User: The target is the 50S ribosomal protein L7Ae-like protein from Candidatus Cloacimonadota: MDNEEKKSHIINLMQFARKAGKMVSGTDACLRDLRKNNLKLIIIAEDTSPKTVKRITDARNVLENFVPIIRWGTQKELSIALGLPVSGIFGIKDGQFAAKLLEYYSN

The starting nanobody, numbered sequentially, is: QVQLQESGGGLVQPGGSLRLSCAASGFTFSDTDMRWYRQAPGEEREFVAFISDDGSITNYADSVKGRFTISRDNGKNTLYLQMNSLKPEDTAVYFCVAGLSDITLSWGQGTQVTVSS

Here is the predicted structure of the unmutated complex.
Amino acid sequence: MDNEEKKSHIINLMQFARKAGKMVSGTDACLRDLRKNNLKLIIIAEDTSPKTVKRITDARNVLENFVPIIRWGTQKELSIALGLPVSGIFGIKDGQFAAKLLEYYSN
Amino acid sequence: QVQLQESGGGLVQPGGSLRLSCAASGFTFSDTDMRWYRQAPGEEREFVAFISDDGSITNYADSVKGRFTISRDNGKNTLYLQMNSLKPEDTAVYFCVAGLSDITLSWGQGTQVTVSS
Repeated sequence: MDNEEKKSHIINLMQFARKAGKMVSGTDACLRDLRKNNLKLIIIAEDTSPKTVKRITDARNVLENFVPIIRWGTQKELSIALGLPVSGIFGIKDGQFAAKLLEYYSN
Repeated sequence: QVQLQESGGGLVQPGGSLRLSCAASGFTFSDTDMRWYRQAPGEEREFVAFISDDGSITNYADSVKGRFTISRDNGKNTLYLQMNSLKPEDTAVYFCVAGLSDITLSWGQGTQVTVSS
């Protein structure tokens, strides 16, 4: 699978997750859902500020249920593809979407 | 090579105590958040306790609060779990777990704890 095909698969899965109501975006929204144990995966755009990344990782690290984090894409690219205001933090609320995203990310 | 070696498990009566140890090597232990998990037969792995790299932050599952204490000795690269007031429902394989990756946790092989009268 080449990088453009991989990128298309990841973006399509994120769009499907949003359409299905299984995604949240934005730092504060993701922190709220993370603390409620509602997230199965966090996607942090690679150009997200270190301060914001640290807020997310600190909150994740102390939780009972481990939530994987991937660094992928840019804020502009992901936000445009999803039709959302610019954000660097996206949360996936569904385990099947999360597992498939991780599969494409690792391959 | 990351290695996590648990010890200290065994058979104990209800109300008894055990202290688990986990010897860590192959990574910088003092920079790594650590956890204990457990798994009873036929069940999913369950969070037990968390300790931050410098030991300043701890967290516990509700089922073990007040009975279990997580600690670490960064000078000896060792993680501990002191388990007091043990109950039959604490019977499980206990795993030492290292937060070396944002995607997956690194797991030890586990040590069996059996609480039975």

Reply: All structures and effects described here come from computational prediction and may not reflect real binding.

User: What happens with D33Y and D102V together?

Reply: The pair is predicted to destabilize the complex severely. Originally, Asp33 in the binder's CDR1 hydrogen-bonds to target Asn61. Asp102 in CDR3 forms a salt bridge with target Arg60, packs against target Ile69 and hydrogen-bonds to both through its backbone. Valine cannot keep the salt bridge, but the mutant has no reliable pose, and the two effects cannot be separated.

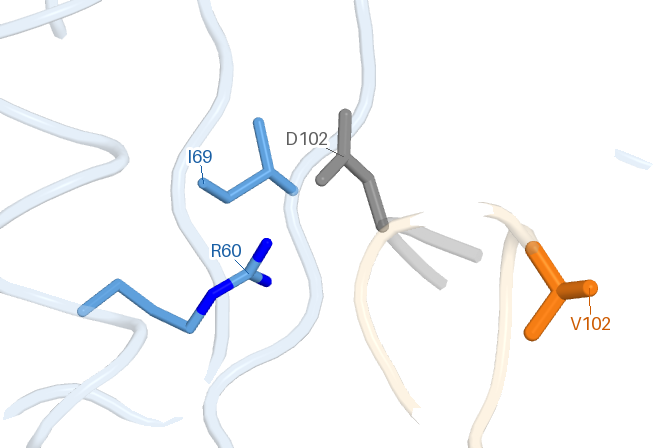
D102V overlaid on the earlier pose near Arg60 and Ile69, with the old side chain gray, the new one orange and target residues blue. The close-ups each come from a single predicted structure, whose polar contacts are dashed; some don't hold up in repeat predictions, and the text doesn't count them.

User: What about I103L in CDR3?

Reply: A large destabilization is predicted. Binder Ile103 rests against target Ile70 and Tyr105, whereas the leucine mutant cannot be placed with confidence. Both side chains are hydrophobic and equal in size, so the position of the branch may matter.

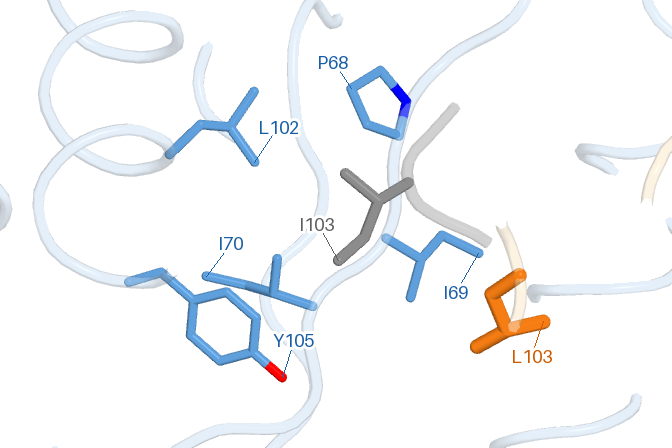
I103L overlaid on the earlier pose near target Ile70 and Tyr105.

User: How does R35G fare?

Reply: It is predicted to destabilize the complex. Arg35 in CDR1 donates a hydrogen bond to the backbone of target Asn61. Glycine has no side chain to do that, and the binder adopts another pose, in which Gly35 only grazes target Phe16.

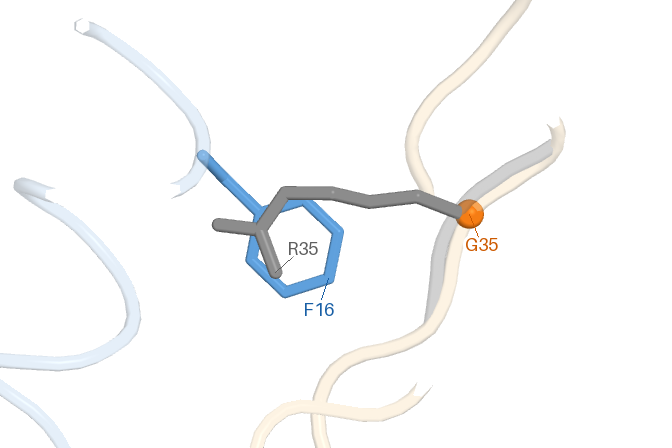
R35G near target Phe16, with the old binder overlaid on the new pose.

User: And D102I with I103V?

Reply: Together they are expected to destabilize the complex greatly, leaving no dependable pose. Isoleucine removes the charge that pairs with target Arg60, while valine shortens the side chain lying against target Ile70 and Tyr105. Either or both could be responsible.

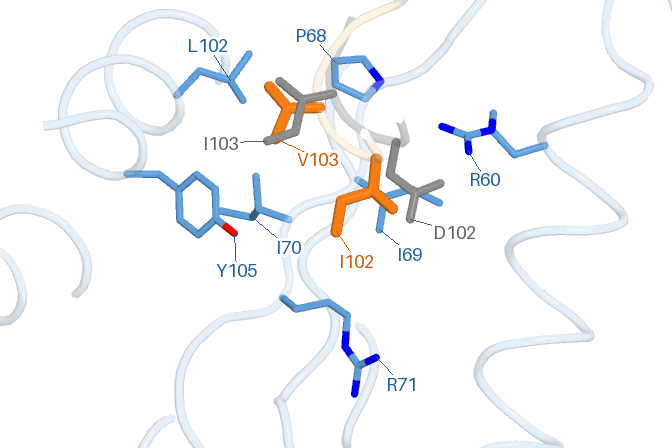
D102I and I103V with target Arg60, Ile69, Ile70 and Tyr105.

User: What does I103F do?

Reply: The prediction is a much less stable complex, with no trustworthy placement. A broad, rigid ring may not fit where isoleucine meets target Ile70 and Tyr105. As with leucine, hydrophobicity alone seems insufficient.

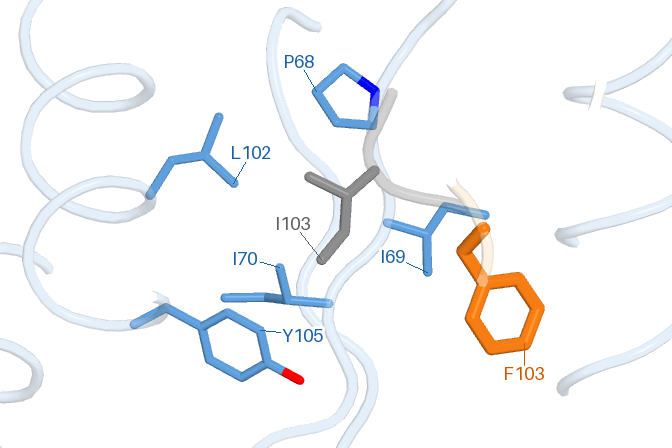
I103F overlaid on the earlier pose near target Ile70 and Tyr105.

User: What about F50L in CDR2?

Reply: This mutation is predicted to stabilize the complex, and the mutant becomes the working design. Phe50 lies against target Asn61 and Val62, while the smaller leucine keeps only Val62, which binder Ile57 now touches too. Binder Arg35 trades its hydrogen bond to the Asn61 backbone for bonds to the backbone of target Leu63 and Glu64, and framework Tyr37 loses its bond to Glu64. Removing the ring may let the binder settle better against this loop.

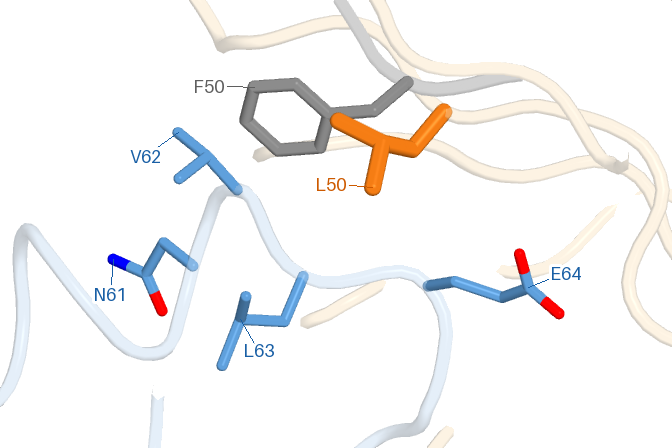
F50L beside target Asn61, Val62, Leu63 and Glu64.

User: How does L50R compare with that design?

Reply: Arginine is predicted to destabilize the complex sharply. It packs against target Asn61 instead of Val62. Binder Tyr37 regains its bond, but binder Ile57 leaves Val62 and binder Asn59 loses its hydrogen bond to that residue's backbone. A long, charged side chain probably suits this nonpolar spot poorly.

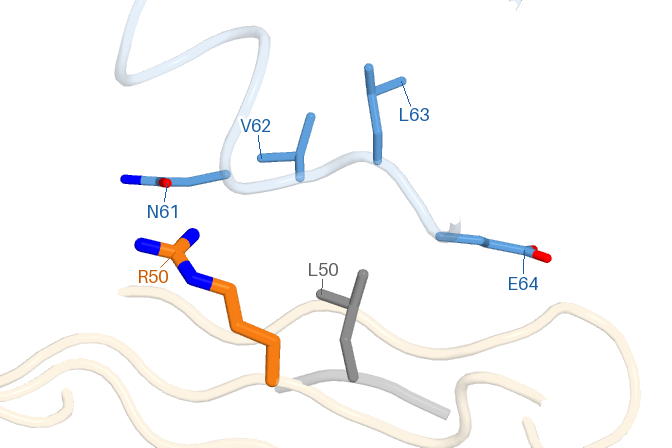
L50R beside target Asn61 and Val62.

User: And L50S?

Reply: Here too, the predicted loss of stability is large. Serine gives up leucine's packing on target Val62 and only brushes Asn61. Being smaller than phenylalanine is apparently not enough without some hydrophobic bulk.

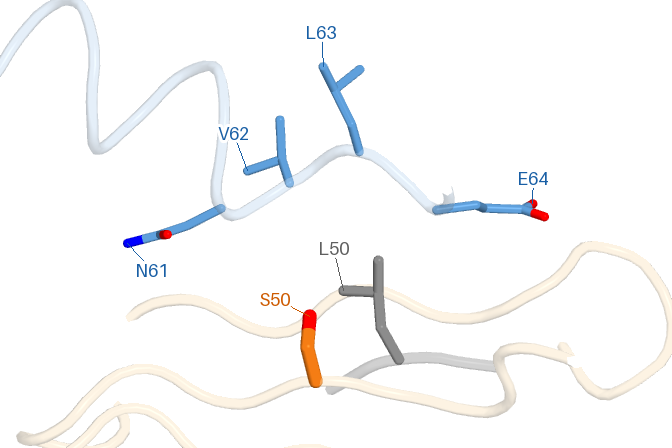
L50S beside target Asn61 and Val62.

User: What happens with S101G in CDR3?

Reply: It is predicted to destabilize the complex heavily, and no reliable pose emerges. Binder Ser101 hardly meets target Phe66, so contacts do not explain the result. Glycine may make the loop too flexible.

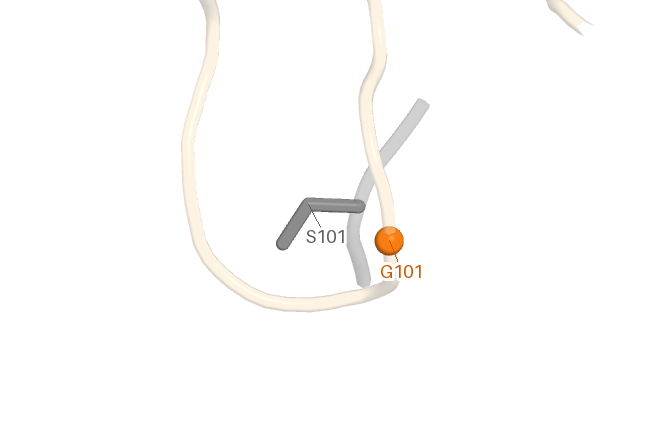
S101G, with no target residue close enough to be drawn.

User: What about T104I, also in CDR3?

Reply: The complex is expected to be far less stable. Binder Thr104 only skims target Phe66, and the isoleucine mutant has no dependable placement. That faint contact offers no clear explanation.

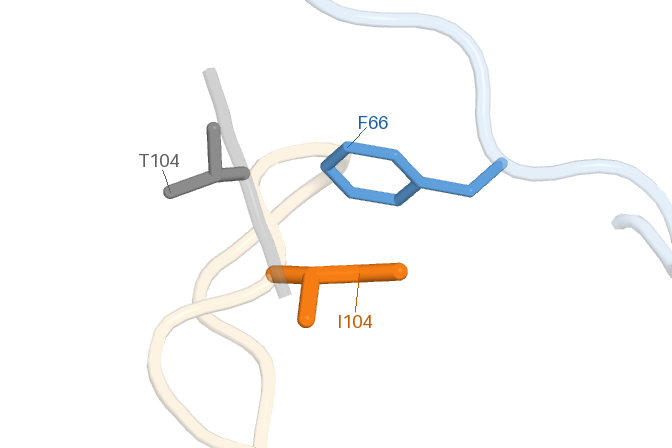
T104I overlaid on the earlier pose near target Phe66.

User: What does I103L do with Leu50 present?

Reply: Strong destabilization is again predicted. Isoleucine's packing on target Ile70 and Tyr105 gives way to an uncertain pose, suggesting that the shape preference holds in both backgrounds.

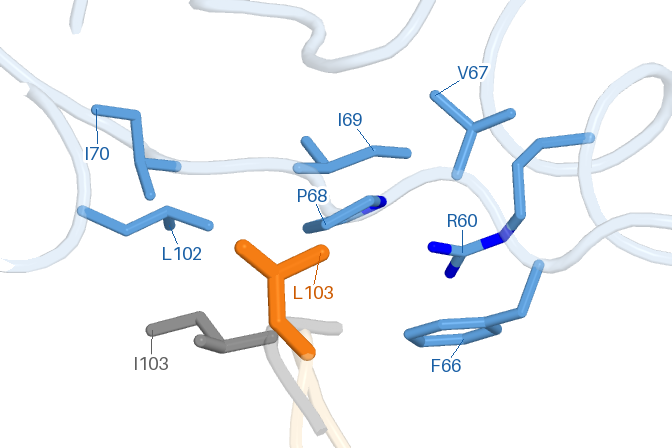
I103L overlaid on the earlier pose near target Pro68, Ile69 and Ile70.

User: How about L50F with D102E?

Reply: This combination is predicted to destabilize the complex. Binder Glu102 keeps aspartate's contacts with target Arg60 and Ile69, including the salt bridge. With Phe50 back against target Asn61 and Val62, binder Ile57 leaves Val62, and binder Arg35 returns from Leu63 and Glu64 to Asn61, near the like charge of target Arg60. This largely reverses the changes seen with F50L, so phenylalanine is a plausible cause, though glutamate's effect is not isolated.

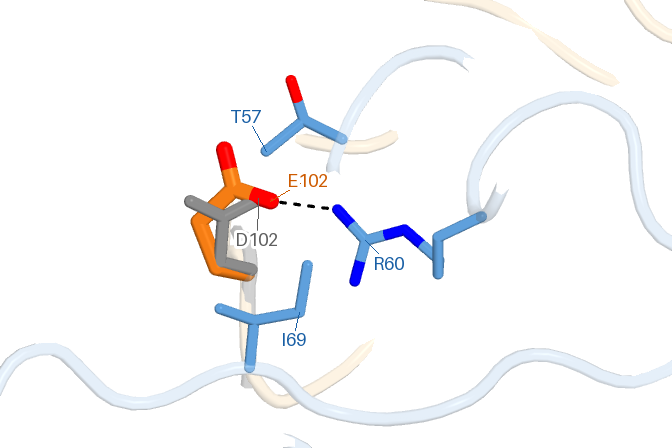
D102E with target Thr57, Arg60 and Ile69.

User: What does R35V do?

Reply: Valine is predicted to destabilize the complex drastically, leaving the pose unresolved. Binder Arg35 hydrogen-bonds to the backbone of target Leu63 and Glu64. Like glycine, valine has neither the reach nor the side-chain donors for this, which probably explains the loss.

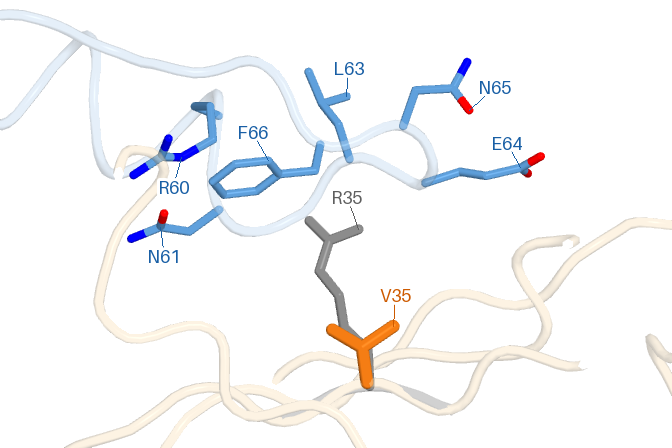
R35V overlaid on the earlier pose near target Leu63 and Glu64.

User: And G99Q in CDR3?

Reply: Stabilization is predicted, making this mutant the working design. Gly99 has no consistent target contact, whereas glutamine hydrogen-bonds to target Asn61 and packs against Phe66, apparently filling unused space. Binder Tyr37 recovers its bond to the target Glu64 backbone, binder Ile103 shifts from target Ile70 to Pro68, and binder Ile57 leaves target Val62.

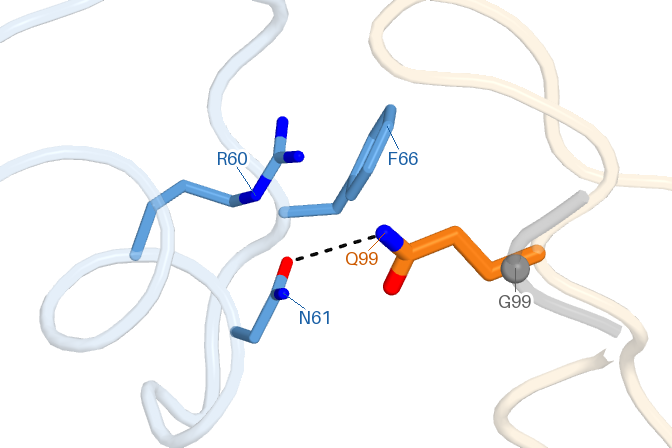
G99Q with target Arg60, Asn61 and Phe66.

User: What about I103E?

Reply: A major destabilization is predicted. In the working design, Ile103 sits against target Pro68 and Leu102. The mutant takes a different pose, with glutamate hydrogen-bonding to the side chain and backbone of target Thr27. Burying a charge against the original hydrophobic patch is probably too costly.

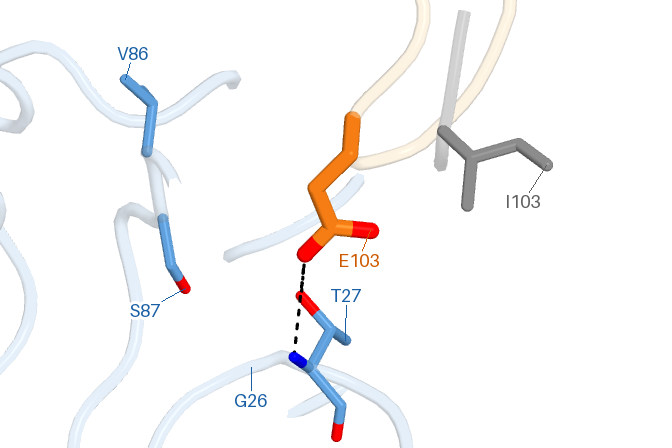
I103E near target Gly26 and Thr27, with the old binder overlaid on the new pose.

User: How do D33N and T104L fare together?

Reply: They are predicted to stabilize the complex, and both enter the working design. Binder residue 33 only grazes target Asn61 before and after, as residue 104 does target Phe66. These contacts do not explain the gain, and neither mutation can be credited alone. Given T104I, added hydrophobicity at 104 is not a sufficient explanation.

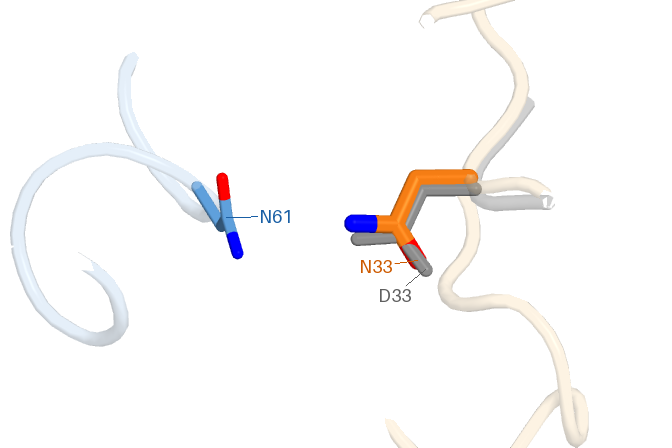
D33N beside target Asn61.

User: Which design is best overall?

Reply: The one carrying D33N, F50L, G99Q and T104L, which has a confidently modelled interface and is predicted to form a far more stable complex than the starting nanobody: QVQLQESGGGLVQPGGSLRLSCAASGFTFSDTNMRWYRQAPGEEREFVALISDDGSITNYADSVKGRFTISRDNGKNTLYLQMNSLKPEDTAVYFCVAQLSDILLSWGQGTQVTVSS

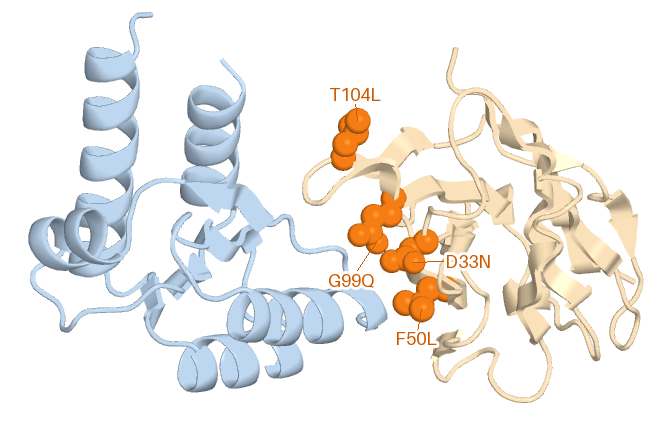
The whole final complex, with the target pale blue, the binder pale orange and side chains that differ from the start as orange spheres.

User: What does this target want from a binder?

Reply: The predictions favor hydrogen bonds to the target's exposed backbone, supported by closely fitted packing. Binder Arg35 supplies a long donor for target Leu63 and Glu64, while Tyr37 and Asn59 bond to the backbone of target Glu64 and Val62, respectively. At position 50, a medium-sized hydrophobic leucine suits target Val62. At 99, glutamine reaches target Asn61 and Phe66. Binder Phe47 and Leu105 pack on target Glu64 and Phe66, though neither is varied here.

Binder position 102 appears to favor an acid, with aspartate pairing with target Arg60 while its backbone bonds to Ile69. At 103, isoleucine against target Pro68, Leu102 and Tyr105 is preferred over every alternative tried. Asn33 and Leu104 are supported only as a pair.

The predictions argue against glycine or valine at 35, against arginine, serine or a return to phenylalanine at 50, and against reshaping or charging 103. Glycine at 101 and isoleucine at 104 are also disfavored, even though those positions scarcely contact the target.